Nanobody design against a bacterial methylated-DNA--protein-cysteine methyltransferase

The site on this bacterial methylated-DNA--protein-cysteine methyltransferase posed a mixed chemical problem. Its helices and loops placed hydrophobic side chains among glutamates, lysines and exposed backbone, so a binder had to cover nonpolar surface without stranding the polar groups beside it. All structures and binding effects described here were computed, not measured.

Target sequence: MTSIYTQNYQSPLGEIVIASDGTAITGLWLVGQRHFDIELEGCITDKDLPIFDEVSHWLDIYFTGNNPGEIPAVRMNGTPFQLEVWHILQTIPYGKLITYREVAELIAKKRGITKMSARAVGNAVGRNPVSILVPCHRVVGSDGKMTGYACGIERKVKLLKLENAL

Starting nanobody: QVQLVESGGGVVQAGGSLRLSCAASGSTDSIIIYAWYRQAPGNVRRLVAAILPSLGFTNYEDSVRGRFTISRDNAENTVSLQMNSLKPEDTAIYYCNVKTVDPETGIWRGSWGQGTQVTVSS

Here is the predicted structure of the unmutated complex.
């Protein structure tokens, strides 16, 4: 069985819990967010891992309002649909937005169907296990509404303002 | 894993064009995203353009939208960046990048080329 390691990171938006399997980031959550799905009791804390140094460095740059570039290695488990959505998120540049409708239209076209539910896309976006690194905060409503963010709308707005995306 | 070889960099006058090319070899079946990044002096590598071949989807940094076009030749495992209307601000080292998912472990990881210099003179 693979051990899961965690480390805390203090951010301007509050405390972040980072999880890793030893080589890749498997989770990143703002404390208090929805879908904070990790059993901390079984995790190993206070282990020095190169991946934790890498992500902490990345976050240090990010929270100064600068573009950190490529994210560290991540491992995400999910349904084929969730993974498809999360792959689209990985193409969204720093400071750029995409809409739930645009994501739904891309998937519908690929699948040869006329319409994909924007609600289903929103649910998948909200289930993103690696907040910030996988940029679910860059997905917005068609009218610019800030909906469906697991960390809450206030935190989503703060992340987007940090990126100069608003 | 995946090896990436870039070509096409050089010196060009403002308003000119260049076409960068990147050939991927090795475990190319695991590639999910092809991308171009660039690095100006004193900065980190920043995403310029990405293509998700499975959906035919492209995305671009705002500063290059309408001027740069990313494309992929699936037969050759080659990604290209056509750069038009070049500006001095586009001067950077351009890196080819791929995002792969290991089918056994599920690890999502980036791999880099060695970079090619693009210099735009005024």

Numbering is sequential along each chain and follows no antibody scheme. Initially, the binder's CDR1 and CDR2 lay against target His87, Ile88 and Thr91, while CDR3 ran along the target loop bearing Glu70 and Val74. Each step was made on, and compared with, the working design, meaning the best so far.

Step 1. Variant p.Asn97Arg was predicted to be affinity-lowering. Binder Asn97, in CDR3, had only grazed target Glu70, and the arginine variant could not be placed reliably on the target. A positive charge near a glutamate may look attractive, but the long side chain possibly lacked room.

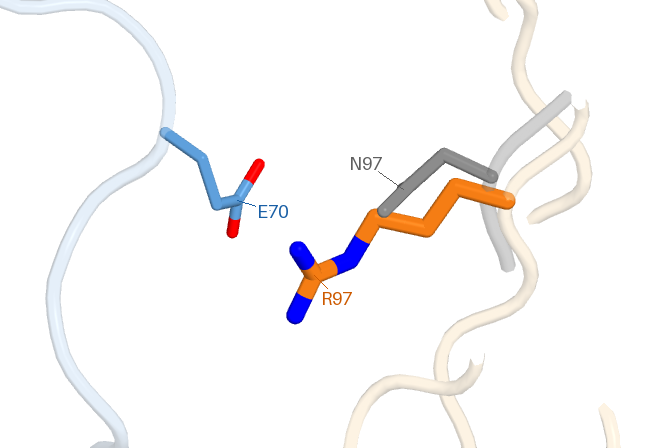
The p.Asn97Arg replacement, with the old side chain in gray, the new one in orange and target Glu70 in blue. Only one of the repeated predictions is pictured each time, with dashes for its possible hydrogen bonds; the text goes by what most predictions agree on, which may be fewer bonds.

Step 2. Per the model, p.Lys99His probably impaired recognition of the target severely. Binder Lys99, in CDR3, had rested against target Glu70 and formed a salt bridge with it. The variant gave no dependable complex. Histidine is shorter and mostly uncharged at neutral pH, so it presumably could not sustain that pairing.

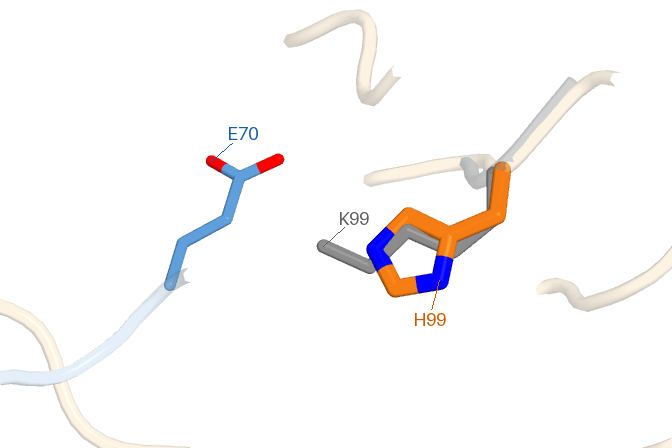
The p.Lys99His replacement beside target Glu70.

Step 3. Applied to the working design, p.Asn97Ser yielded a looser predicted binder. Serine made no lasting target contact, and binder Gly110 and Trp112 lost their hydrogen bonds to target Glu70, although binder Asn59 gained one to target Thr91. With both a longer and a shorter residue disfavored, asparagine may have helped organize the groups around this glutamate.

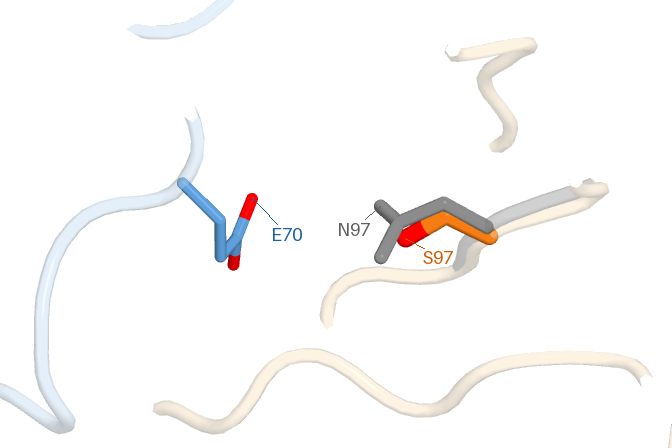
The p.Asn97Ser replacement with target Glu70.

Step 4. Within the binder, p.Ser54Ile sharply decreased predicted affinity. This CDR2 serine had hydrogen-bonded through its backbone to target Lys110, and no reliable arrangement emerged with isoleucine. A bulky, branched side chain may have disturbed the loop shape that presented the backbone.

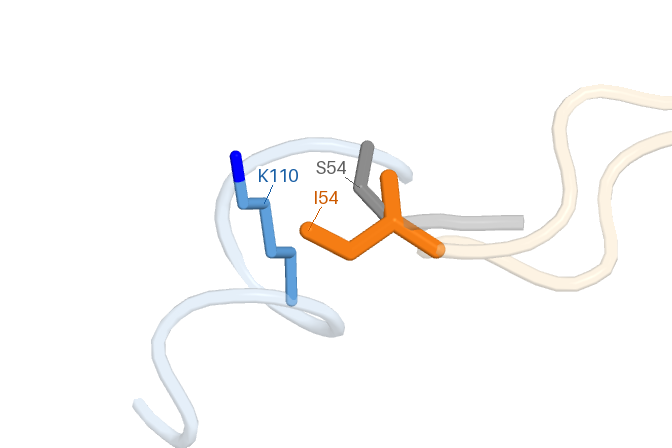
The p.Ser54Ile replacement near target Lys110.

Step 5. Variant p.Ser30Thr/p.Pro53Val was computed to be affinity-enhancing and became the working design. Neither binder position, 30 in CDR1 or 53 in CDR2, held a persistent target contact before or after. The contacts therefore did not explain the gain, and neither replacement could be credited alone.

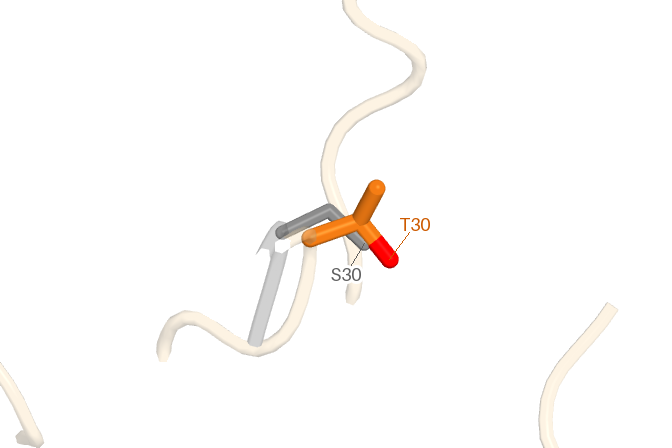
The p.Ser30Thr replacement, with no target residue near enough to draw.

Step 6. According to the model, p.Val101Lys probably enhanced recognition, and it was carried forward. The CDR3 valine had made no stable target contact, whereas lysine brushed target Leu83. Elsewhere, binder Leu55 met target Glu84, and the backbone hydrogen bond from binder Ser54 to target Lys110 reappeared. Target Glu70 gained a hydrogen bond from binder Asn97 and lost one from the backbone of binder Gly110. The benefit may thus have been largely indirect.

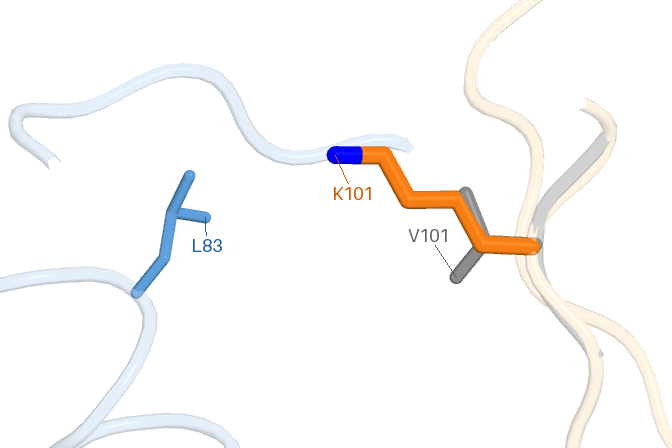
The p.Val101Lys replacement with target Leu83.

Step 7. The p.Trp108Ile replacement yielded a much tighter predicted binder and was kept. The CDR3 tryptophan had touched target Val74, Met76, His87 and Gln90. Isoleucine retained only the packing and backbone-to-backbone hydrogen bond with Val74, and binder Lys99 stopped packing against target Glu70. These losses did not explain the gain, though a smaller aliphatic residue perhaps let the backbones pair with less strain.

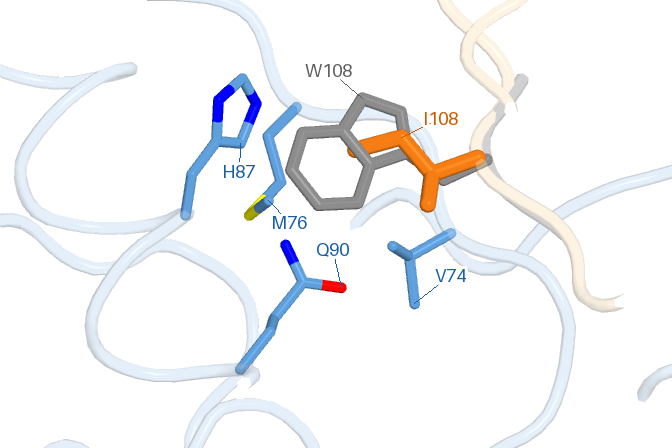
The p.Trp108Ile replacement among target Val74, Met76, His87 and Gln90.

Step 8. The p.Ile108Leu change did not appreciably alter modelled affinity, and isoleucine stayed. Leucine made the same backbone bond and packing with target Val74, although the salt bridge between binder Lys99 and target Glu70 disappeared. The position seemed to accept either branching pattern at this size.

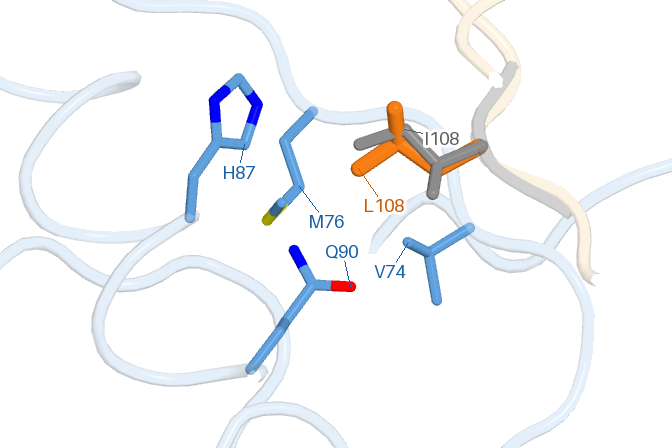
The p.Ile108Leu replacement among target Val74, Met76, His87 and Gln90.

Step 9. Variant p.Leu52Trp was predicted to be strongly affinity-lowering. Binder Leu52, in CDR2, had nestled against target His87 and Ile88, and the variant had no trustworthy placement. The large indole ring probably could not fit where leucine met the helix.

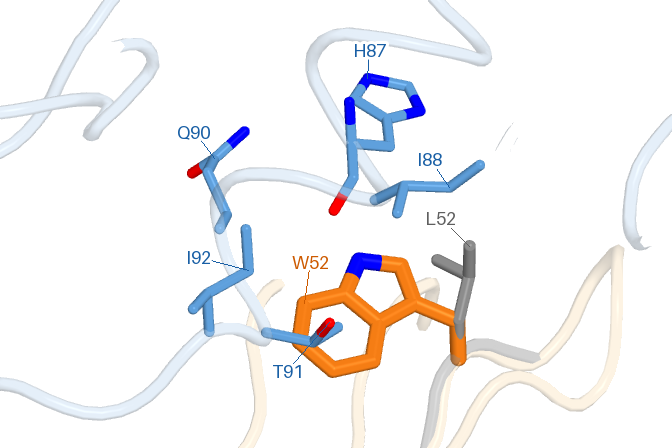
The p.Leu52Trp variant laid onto the earlier design's pose, with target His87, Ile88, Gln90, Thr91 and Ile92.

Step 10. Per the model, p.Gly110Glu probably weakened recognition greatly. Binder Gly110, in CDR3, had lain just within reach of target Glu70, and no convincing complex was found after the replacement. Repulsion between neighboring carboxylates was a plausible cause, as was the added bulk.

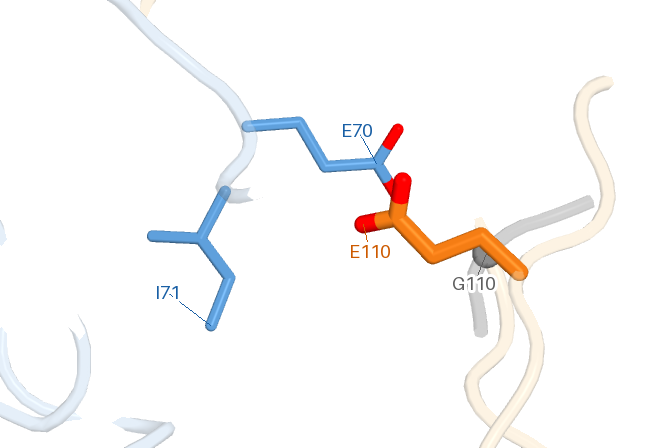
The p.Gly110Glu variant laid onto the earlier design's pose, with target Glu70 and Ile71.

Step 11. Introducing p.Phe57Ser yielded a binder predicted to be about equivalent to the working design, which was retained. The CDR2 phenylalanine had covered target Ile88 and Leu106, while serine reached only Leu106. Binder Asn59 also lost its hydrogen bond to the backbone of target Thr91. Despite its hydrophobic neighbors, the ring appeared dispensable.

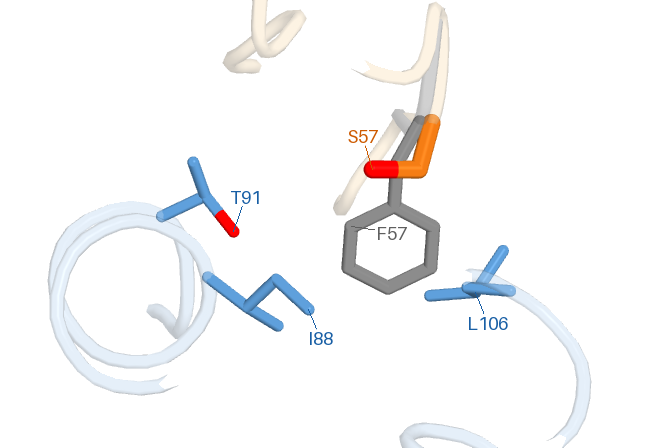
The p.Phe57Ser replacement with target Ile88, Thr91 and Leu106.

Step 12. Within the binder, p.Lys101Gly decreased computed affinity, so lysine remained. Its glancing contacts with target Leu83 and His87 vanished, and binder Ile107 parted from target Thr23. Lysine had now outperformed both valine and glycine, suggesting that its reach or charge helped position CDR3.

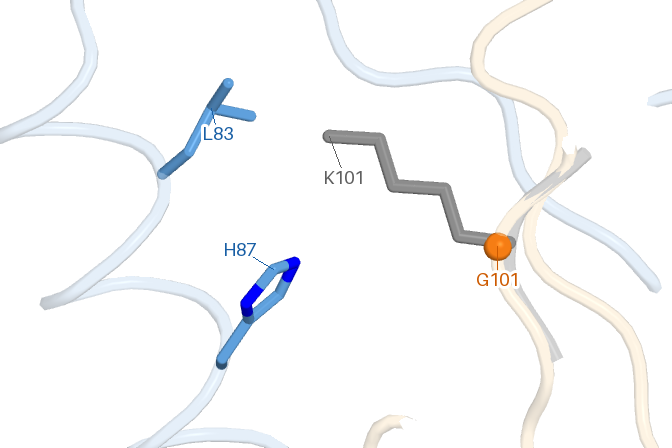
The p.Lys101Gly replacement with target Leu83 and His87.

Step 13. Variant p.Ile32Phe/p.Asn59Gln was modelled as strongly affinity-lowering. In CDR1, phenylalanine leaned on target His87 as isoleucine had. In CDR2, glutamine still lay against target Thr91 and Pro93 but lacked asparagine's hydrogen bonds to the Thr91 backbone and side chain and to target Lys96. Binder Asp62 gained a salt bridge to that lysine, while binder Leu55 left target Glu84. The missing hydrogen bonds were a plausible cause, but the two replacements were not tested separately.

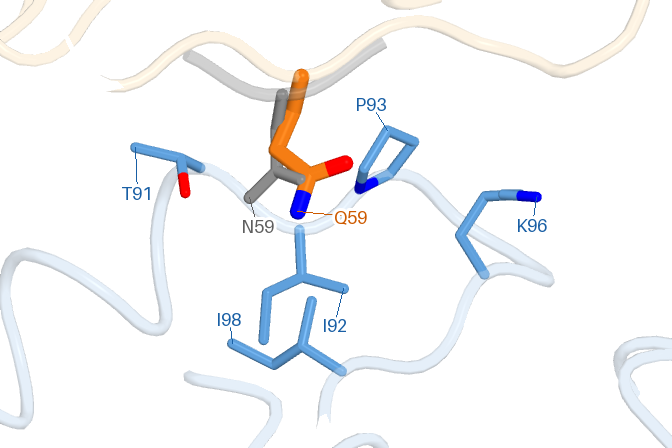
The p.Asn59Gln replacement with target Thr91, Ile92, Pro93, Lys96 and Ile98.

Step 14. In the model, p.Leu55Met probably left recognition intact, and it was not adopted. Both CDR2 side chains contacted target Glu84, Ile88, Leu106 and Lys110, so methionine seemed an adequate hydrophobic substitute. Binder Ser54 lost its backbone bond to target Lys110, and binder Ile108 its packing against target Val74, without evident net cost.

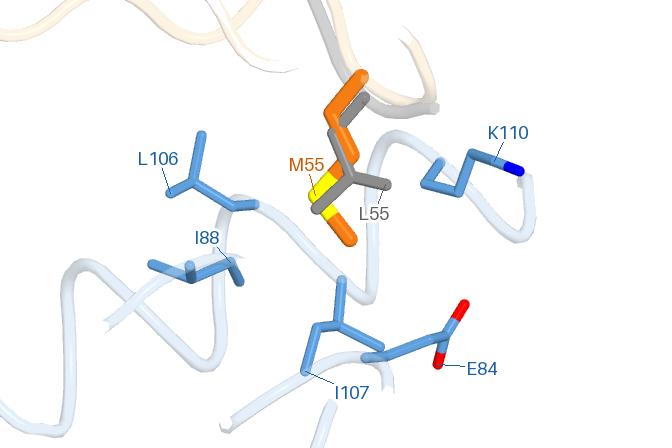
The p.Leu55Met replacement among target Glu84, Ile88, Leu106, Ile107 and Lys110.

Step 15. Applied to the working design, p.Phe57Trp yielded a binder of similar expected affinity, and phenylalanine stayed. Tryptophan kept the contacts with target Ile88 and Leu106, extended to target Thr91 and Ile98, and hydrogen-bonded to the threonine. Since serine had fared similarly, extra contact at this position apparently brought little.

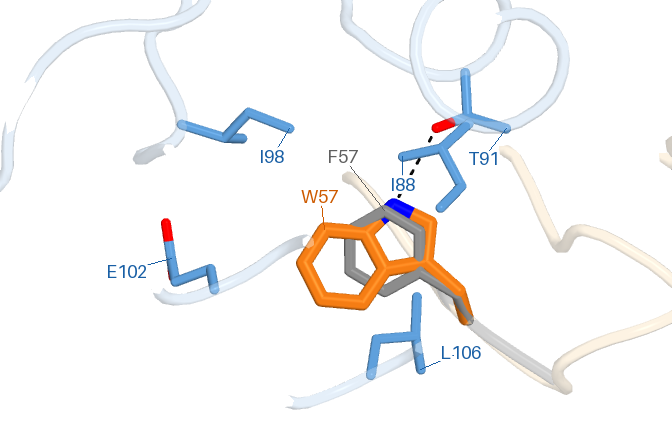
The p.Phe57Trp replacement among target Ile88, Thr91, Ile98, Glu102 and Leu106.

Step 16. The p.Asn59Tyr change greatly decreased predicted affinity. Binder Asn59 had hydrogen-bonded to target Thr91 and Lys96 while resting on target Pro93, and the variant could not be positioned with confidence. Tyrosine's hydroxyl, at the far end of a ring, was probably too distant to stand in for the compact amide.

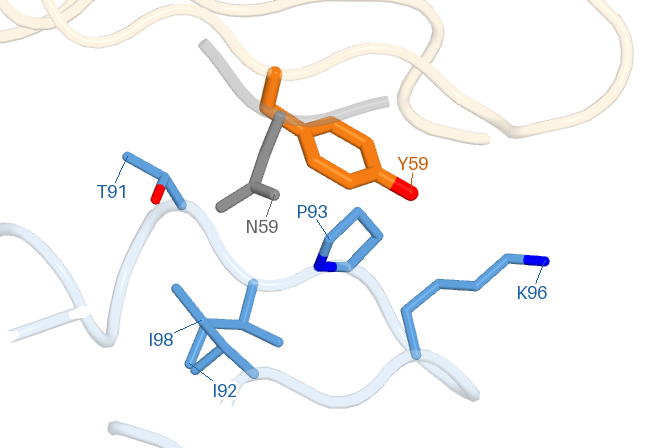
The p.Asn59Tyr replacement with target Thr91, Ile92, Pro93, Lys96 and Ile98.

Step 17. Variant p.Asn59Phe was computed to be strongly affinity-lowering. Its bound arrangement was also uncertain, and a phenyl ring could supply none of asparagine's hydrogen bonds to target Thr91 and Lys96. Together with the tyrosine and glutamine variants, this suggested that the position needed both short reach and polarity.

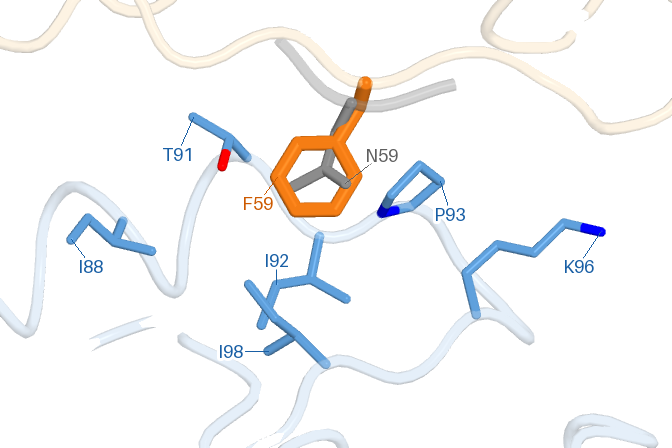
The p.Asn59Phe replacement with target Ile88, Thr91, Ile92, Pro93, Lys96 and Ile98.

Step 18. Per the model, p.Gly110Ser probably preserved recognition, and glycine was retained. Serine lay against target Glu70 and hydrogen-bonded to it, where glycine had only skimmed it. The glutamate also gained a hydrogen bond from binder Tyr37 but lost those from binder Asn97 and Trp112, while binder Lys99 met target Gln90. A small neutral residue apparently fitted, trading one set of bonds for another.

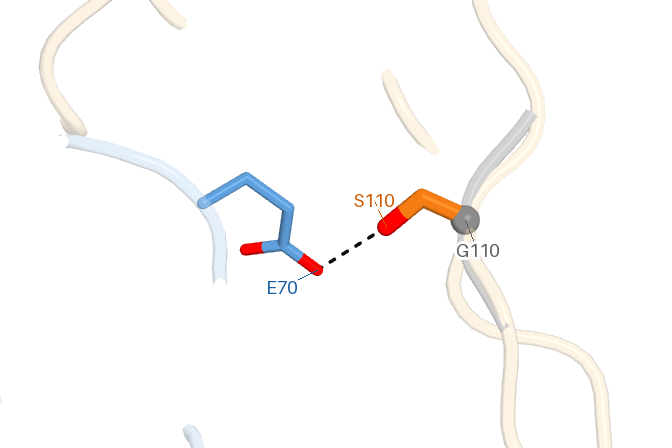
The p.Gly110Ser replacement beside target Glu70.

The best design overall came from step 7 and carried p.Ser30Thr/p.Pro53Val/p.Val101Lys/p.Trp108Ile. It was predicted to bind far better than the starting nanobody, with a confidently modelled interface.

Final sequence: QVQLVESGGGVVQAGGSLRLSCAASGSTDTIIIYAWYRQAPGNVRRLVAAILVSLGFTNYEDSVRGRFTISRDNAENTVSLQMNSLKPEDTAIYYCNVKTKDPETGIIRGSWGQGTQVTVSS

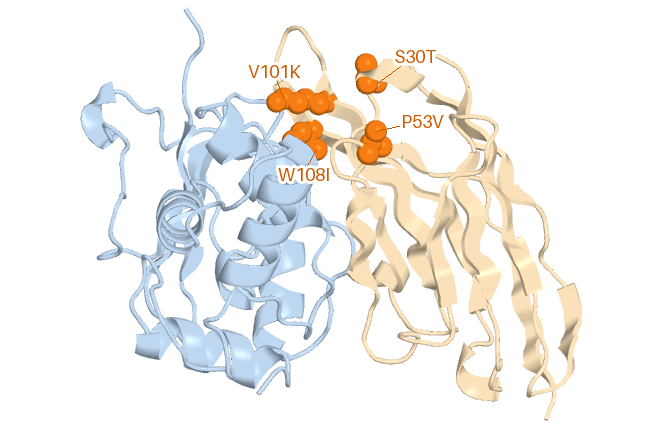
The whole final complex, with the target in pale blue, the binder in pale orange and side chains that differ from the start as orange spheres.

In the binder's CDR2, the predictions favored Asn59 for hydrogen bonds to target Thr91 and Lys96, Leu52 against target His87 and Ile88, and the small Ser54 beside target Lys110. Binder position 55 accepted leucine or methionine, while 57 tolerated very different sizes. Binder Thr30 and Val53 were favored as a pair, for reasons that remained unclear.

In CDR3, the predictions favored a medium aliphatic residue at 108, with its backbone paired to target Val74, and lysine at 101. Target Glu70 was well served by binder Asn97, a positive Lys99, framework Trp112 and a small neutral residue at 110. The binder choices to avoid, by these predictions, were aromatic rings and probably glutamine at 59, tryptophan at 52 or 108, isoleucine at 54, arginine or serine at 97, histidine at 99, glycine at 101, and a glutamate at 110 facing the target's own.